The target is a DUF6898 domain-containing protein from Caenispirillum.

Target sequence: MAARQPGDVLFEITYQGNVARCSAIDVATNTEVSIVAPATYSRFTLQQNALRKLNRALEAKGQGGR

Starting minibinder: SEEFIKKIQSIGQRAVDEVKRIGVENVGKELFDLLLGPLSILQEYVIKSDPKSPLTQEAFDLIDELSDVYIAVLDYRANN

Predicted complex (target, then binder):
């Protein structure tokens, strides 16, 4: 469990009915994205979807890269 | 099956455009539910597809936009 490290990503999952919302926050840049998906998705899948969106957002800002 | 995904993307994009046009405060149950169909179908598709393919990348873009719009409606309802 890693938090408050450079390059760390924080995840938050909340549920409303049959839908889950998962947020991913890149700690270094304070960039936050959120996704929604069926509540039946595993935590791993929700986090992977949110991380994908986060990485695409970081790449668009020119700060993700390789 | 790529033809089907493109049709789903068209439906999803039209729903996104409609929410943006009328505003989150005017989204009824039918339009709100219409966002979920394309969203879940595309999310299932990208799990099984090549993440580097152009069609998958287009699906990622629309998934992100559908998510943003759906969340905006949720946030409006939570505050009202």
């Amino acid at each position: 469990m890693a938090a408050r490290q450079p390059g760390d990503v924080l995840f938050e999952i909340t549920y409303q009915g049959n839908v889950a919302r998962c947020s991913a926050i890149d700690v270094a840049t304070n960039t936050e994205v959120s996704i929604v998906a069926p509540a039946t998705y595993s935590r791993f899948t929700l986090q992977q979807n949110a991380l994908r969106k986060l990485n695409r957002a970081l790449e668009a800002k020119g700060q993700g890269g390789r | 099956s790529e033809e089907f995904i493109k049709k789903i993307q068209s439906i999803g994009q039209r729903a996104v455009d409609e929410v943006k046009r009328i505003g989150v405060e005017n989204v009824g149950k039918e339009l709100f539910d219409l966002l979920l169909g394309p969203l879940s179908i595309l999310q299932e598709y990208v799990i099984k597809s090549d993440p580097k393919s152009p069609l998958t990348q287009e699906a990622f873009d629309l998934i992100d936009e559908l998510s943003d719009v759906y969340i905006a409606v949720l946030d409006y309802r939570a505050n009202n």

Every gain, loss or tie described here is a computational estimate, as is every structure, and none has been measured.

The first design edits the binder's second helix with p.Gln43Tyr/p.Ile47Met, and it comes out far ahead of the start in the prediction. Gln43 hydrogen-bonds to the backbone of the target's Val36 and rests against its Ala37 and Tyr41. Tyr43 keeps all of that and also packs against the target's Val36 and Asn49, while Met47, like the isoleucine before it, only grazes the target's Thr45. A ring that adds surface without sacrificing the hydrogen bond is the likelier source of the gain, though the edits are not tested separately. Both go into the running best.

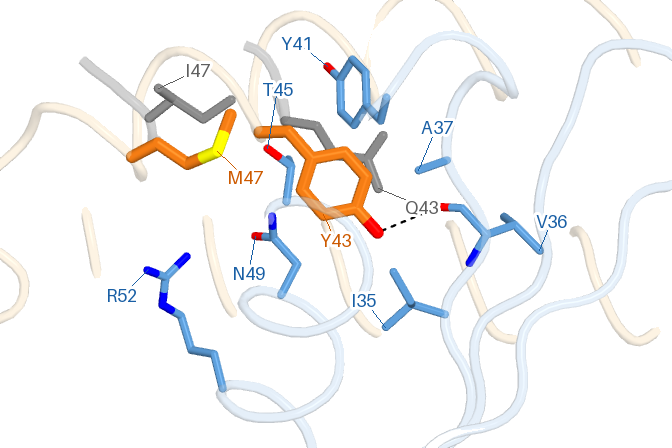
The p.Gln43Tyr/p.Ile47Met edits near the target's Val36, Tyr41, Thr45 and Asn49, with old side chains gray, new ones orange and target residues blue. The close-ups each come from a single predicted structure, whose polar contacts are dashed; the discussion ignores those that don't recur across predictions.

With p.Ile71Asn, on the third helix, predicted affinity is lower than for the running best. Ile71 lies across the target's strand residues Arg21, Ser34, Ile35 and Val36. Asparagine gains a hydrogen bond to Arg21 but touches none of the others, which suggests that a polar contact is poor compensation for nonpolar coverage here. Ile71 stays.

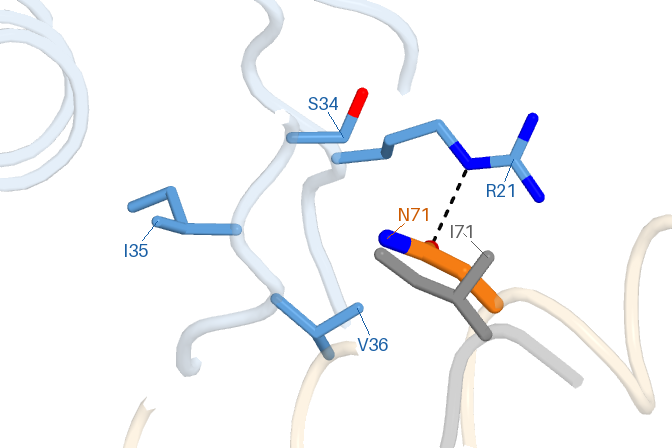
Position 71 after p.Ile71Asn, with the target's Arg21, Ser34, Ile35 and Val36.

The design with p.Phe60Tyr/p.Ile71Trp, both on the third helix, is expected to be a much weaker binder. Tyr60 packs against the target's Arg52 and Arg56, where Phe60 in the running best meets only Arg52. Trp71, however, keeps only the contact with target Arg21, and the binder's Asp75 loses its salt bridge to that arginine. The edits share the result, but the retreat from target residues 34 to 36 echoes the asparagine variant and suggests that shape matters at 71 as well as hydrophobicity. Neither is kept.

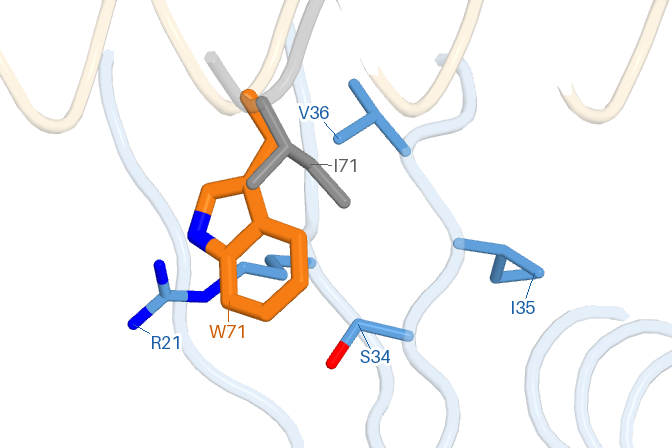
The p.Ile71Trp edit beside the target's Arg21, Ser34, Ile35 and Val36.

Next, p.Tyr43Asp/p.Leu74Glu is inferior by the score. Asp43 hydrogen-bonds to the target's Tyr41 and Asn49 and still packs on Tyr41, but gives up the backbone hydrogen bond and the packing at Val36 and Ala37. On the third helix, Glu74 trades leucine's faint contact with target Gln16 for a salt bridge to Arg21. The new polar pairings apparently fail to repay the lost ring and the cost of stripping water from carboxylates, although the blame cannot be divided. Both edits are dropped.

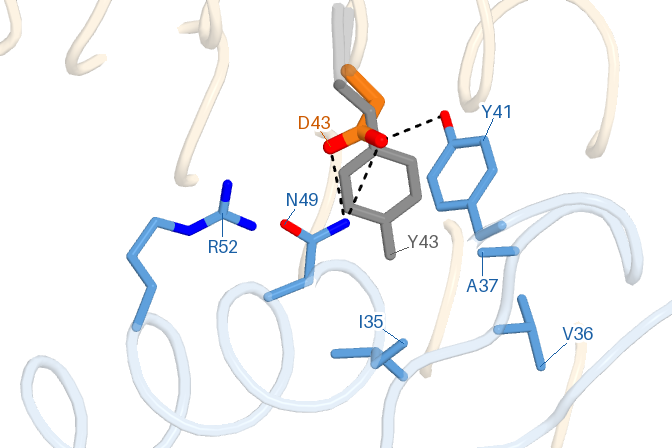
The p.Tyr43Asp edit among the target's Val36, Ala37, Tyr41 and Asn49.

The pair p.Leu39Tyr/p.Ser67Phe falls far behind in the prediction. In the running best, Leu39 on the second helix leans on the target's Val36, and Ser67 on the third sits against target Ile35 and hydrogen-bonds to the Val36 backbone. The variant has no reliable bound arrangement, so its contacts cannot be read. Crowding that strand with aromatic rings is a plausible cause, but either edit could be responsible, and neither is retained.

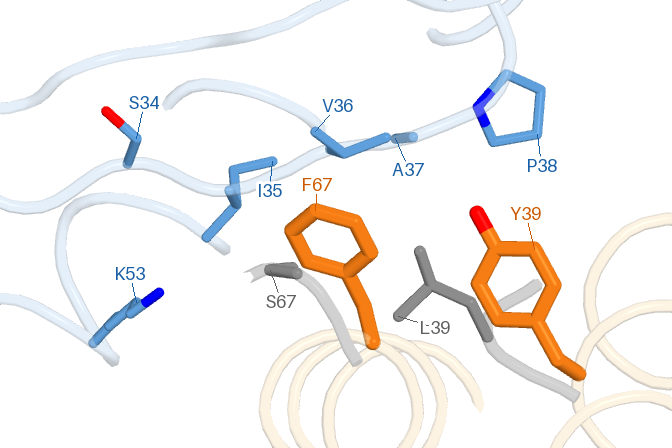
The p.Leu39Tyr/p.Ser67Phe edits around the target's Ile35, Val36 and Ala37.

For p.Tyr43Leu/p.Phe60Trp, predicted affinity is lower. Leu43 still meets the target's Ala37 and Tyr41, but it cannot hydrogen-bond through its side chain and no longer reaches Val36 or Asn49. Trp60 packs against target Arg52 just as phenylalanine does. The visible losses are all at 43, hinting that a merely greasy residue is not enough there, though a cost from tryptophan cannot be excluded. The running best stands.

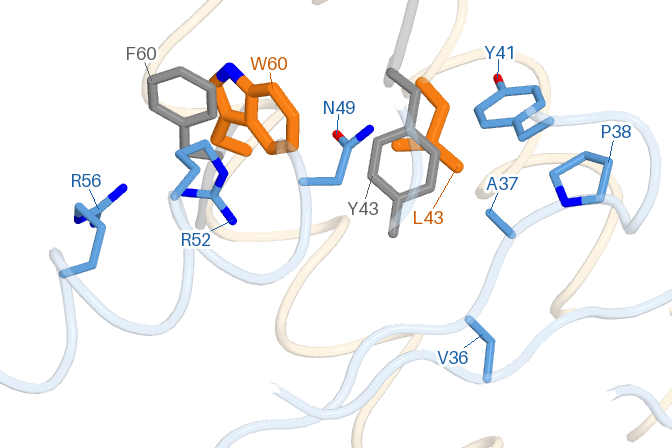
The p.Tyr43Leu/p.Phe60Trp edits with the target's Ala37, Tyr41, Asn49 and Arg52.

The single edit p.Ser67Thr leaves predicted affinity about level. Threonine keeps serine's contact with the target's Ile35 and adds packing on Val36, but the hydrogen bond to the Val36 backbone disappears. The extra methyl group may roughly pay for the lost bond. With nothing gained, Ser67 remains.

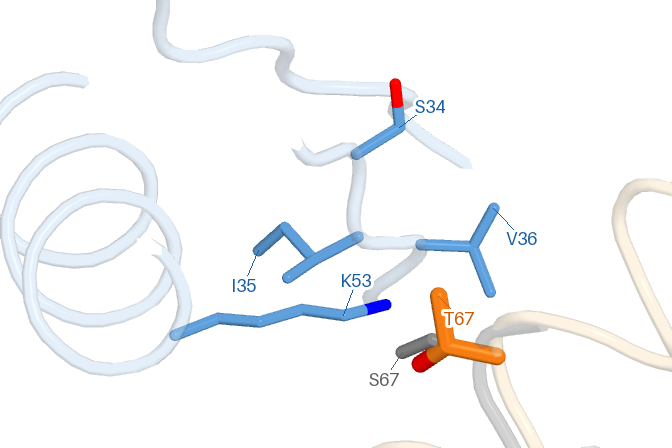
Position 67 after p.Ser67Thr, next to the target's Ile35 and Val36.

On its own, p.Tyr43Lys is far inferior by the score. No dependable pose emerges, so nothing can be said about what replaces tyrosine's contacts with the target's Val36, Ala37, Tyr41 and Asn49. A flexible, charged chain is probably a poor substitute for a flat ring on this largely uncharged patch, and the target's nearby positive charges may add to the problem. Tyr43 is kept.

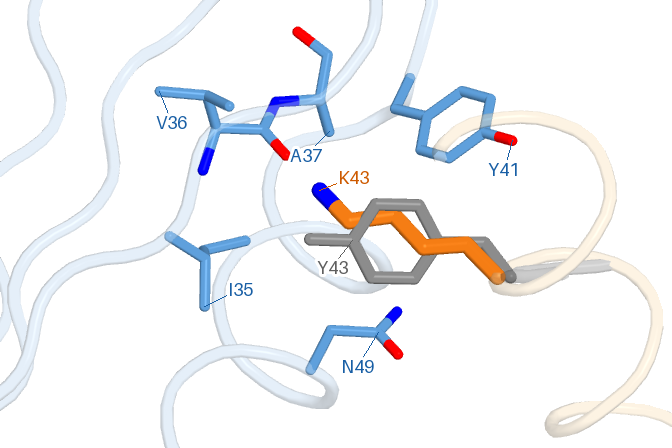
The p.Tyr43Lys variant laid onto the earlier design's pose, with the target's Val36, Ala37, Tyr41 and Asn49.

The design carrying p.Leu74Met is expected to be a stronger binder. Leu74 only brushes the target's Gln16, whereas Met74 brushes both Gln16 and Val36. Meanwhile the binder's Ile71 stops packing on target Arg21. The longer, more pliable side chain may settle better at the edge of the interface, but such light contacts do not really explain the gain. Met74 joins Tyr43 and Met47 in the running best.

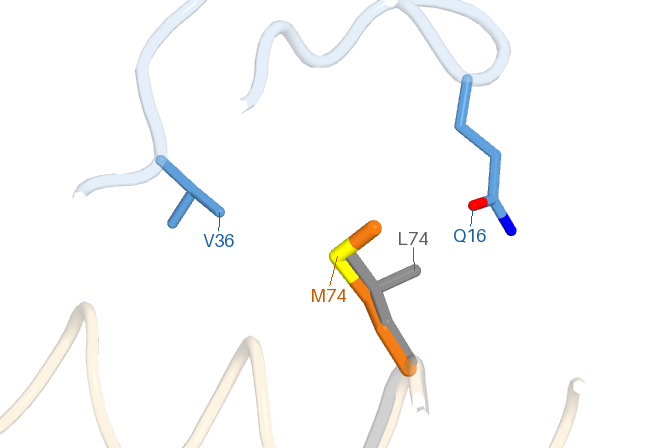
The p.Leu74Met edit near the target's Gln16 and Val36.

With p.Leu36Phe, on the second helix, the design comes out far behind the new running best in the prediction. Phenylalanine packs against the target's Val19 as leucine does. The losses appear on the binder's third helix, where Gln57 no longer hydrogen-bonds to target Arg56 and Phe60, which touches that arginine in the current running best, lets go of it. In this setting the larger ring may shift how the whole binder sits. Leu36 stays.

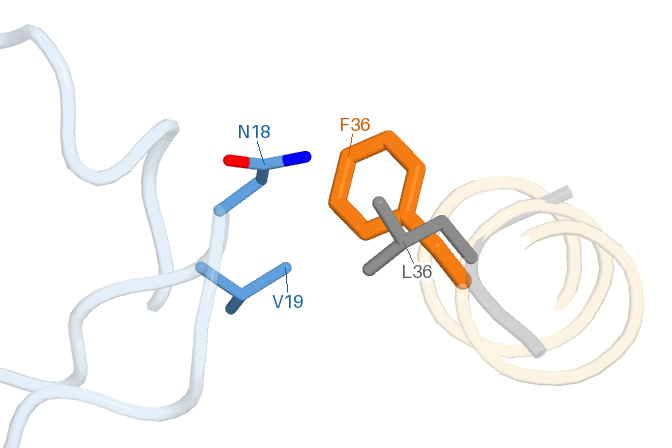
The p.Leu36Phe edit by the target's Asn18 and Val19, with the old binder laid onto the new pose.

On the first helix, p.Arg14Lys is essentially tied with the running best by the score. Neither side chain makes a lasting contact with the target, and the charge is conserved, so a tie is unsurprising. The binder's Ile71 regains its packing on target Arg21 without evident benefit, suggesting that this particular contact matters little. The edit is not carried forward.

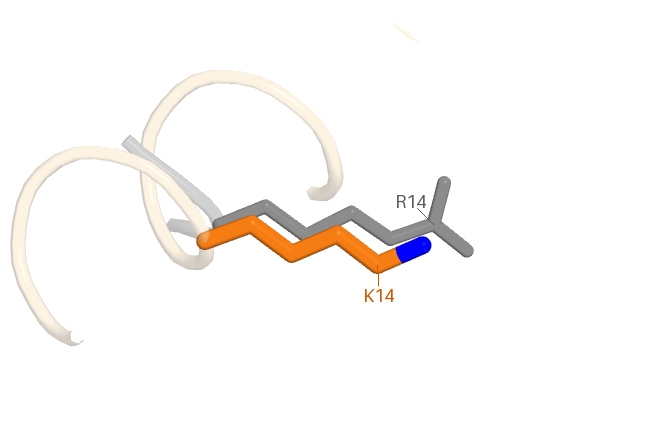
The p.Arg14Lys edit, with no target residue close enough to be drawn.

Predicted affinity is much lower for p.Tyr43Arg/p.Phe60Trp. Arg43 preserves the hydrogen bond to the target's Val36 backbone, packs on Tyr41 and Asn49, and hydrogen-bonds to Asn49, but loses the packing on Val36 and Ala37. Trp60 touches target Arg52 without reaching Arg56. Elsewhere on the binder, Gln57 loses its bond to Arg56, and Ser67 detaches from the target's Ile35 and Val36. The edits cannot be separated, but together with the lysine variant this suggests that positive charge suits position 43 poorly. Both are discarded.

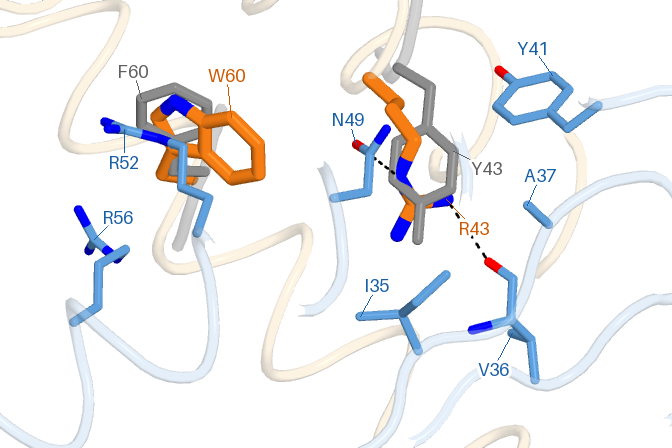
The p.Tyr43Arg/p.Phe60Trp edits with the target's Val36, Tyr41, Asn49, Arg52 and Arg56.

The combination p.Leu36Phe/p.Ser40Thr comes out about even with the running best in the prediction. Phe36 now extends beyond the target's Val19 to Ala37 and Pro38. One helical turn along, Thr40 packs against Pro38, where serine only skims Pro38 and Tyr41, and the Arg56 contacts survive. Since Phe36 alone fares so poorly on the same background, threonine appears to offset its penalty, perhaps by helping the ring seat differently. Thr40 is not tested alone, and the pair is not adopted.

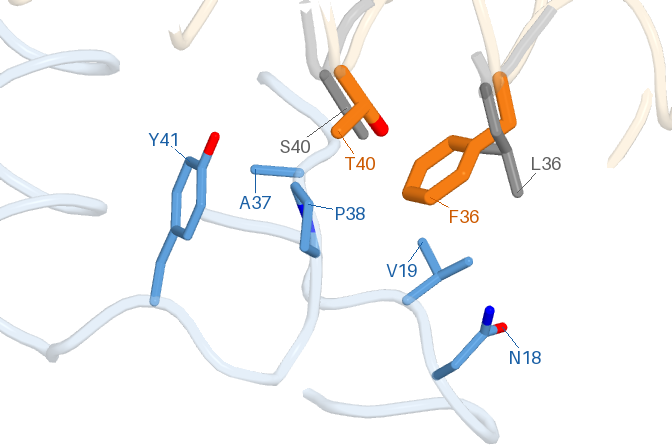
The p.Leu36Phe/p.Ser40Thr edits against the target's Val19, Ala37 and Pro38.

A much weaker binder is expected from p.Asp68Tyr, on the third helix. Asp68 forms a salt bridge with the target's Lys53, while tyrosine finds no stable partner at all. The edit removes a complementary charge and offers no packing in return, which probably accounts for the drop. Asp68 is retained.

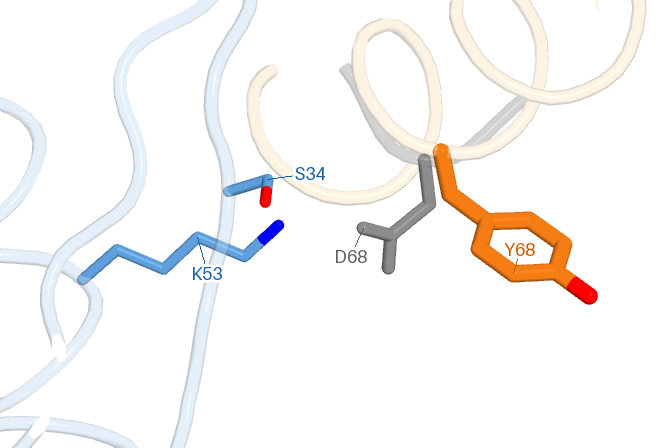
The p.Asp68Tyr edit near the target's Ser34 and Lys53.

The design with p.Ser67Asn/p.Tyr70His is inferior by the score. Asn67 reproduces serine's packing on target Ile35 and its hydrogen bond to the Val36 backbone. On the same helix, Tyr70 spans the target's Val19 and Val36, but the smaller, more polar histidine reaches only Val36. The binder's Met47 also loses the contact it has with target Tyr41 in the running best. Thinner nonpolar coverage is a reasonable explanation, though neither edit is isolated and neither is kept.

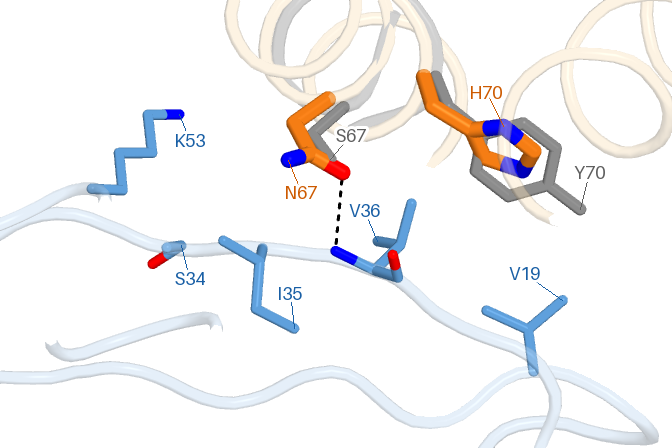
The p.Ser67Asn/p.Tyr70His edits with the target's Val19, Ile35 and Val36.

With p.Asp68Asn, predicted affinity is lower. Asparagine has nearly the shape of aspartate and still hydrogen-bonds to the target's Lys53, but the salt bridge is gone, and the binder's Asp64 also loses its bridge to target Arg52. The drop is smaller than with tyrosine, consistent with a hydrogen bond recovering part of what the negative charge provides. Asp68 stays.

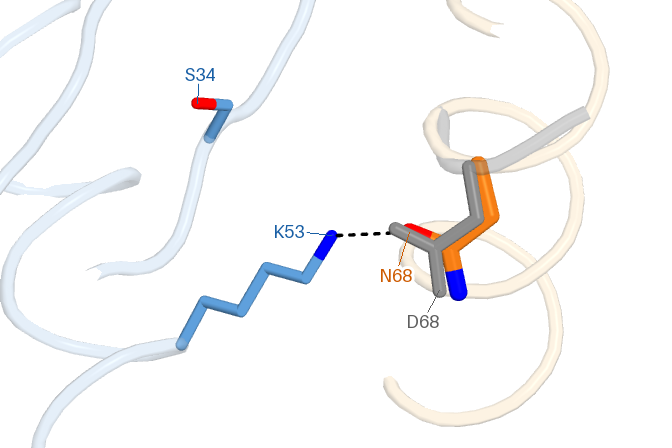
The p.Asp68Asn edit beside the target's Ser34 and Lys53.

The best design overall is p.Gln43Tyr/p.Ile47Met/p.Leu74Met, which has a confidently modelled interface and is predicted to bind far more strongly than the start.

Final sequence: SEEFIKKIQSIGQRAVDEVKRIGVENVGKELFDLLLGPLSILYEYVMKSDPKSPLTQEAFDLIDELSDVYIAVMDYRANN

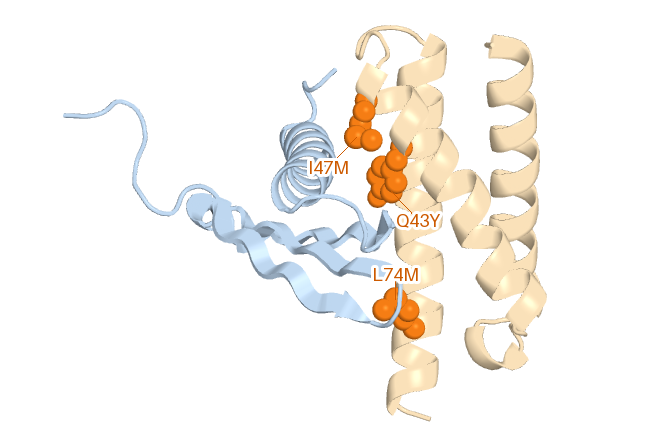
The whole final complex, with the target pale blue, the binder pale orange and the side chains that differ from the start as orange spheres.

The predictions favor a binder that covers the target's strands with well-fitted, mostly nonpolar side chains. Tyrosine is the preferred residue at binder position 43, combining broad packing with a hydrogen bond to the target's Val36 backbone. Around it, the favored set is Leu36, Leu39, Tyr70 and Ile71 over the target's Val19 and Ser34 to Val36, a small serine or threonine at 67, and methionines at the margins, at 47 and 74.

Opposite the target's basic helix, the predictions favor negative charge, most clearly Asp68 against Lys53. The binder's Asp61, Asp64, Gln57 and Phe60 engage target Arg52 or Arg56, and Asp75 pairs with Arg21 on the strand, although none of these is tested alone. The changes to avoid are a charge or a plain aliphatic chain at 43, a neutral residue at 68, a polar or oversized residue at 71, aromatic rings at 39 and 67 together, and phenylalanine at 36 without threonine at 40.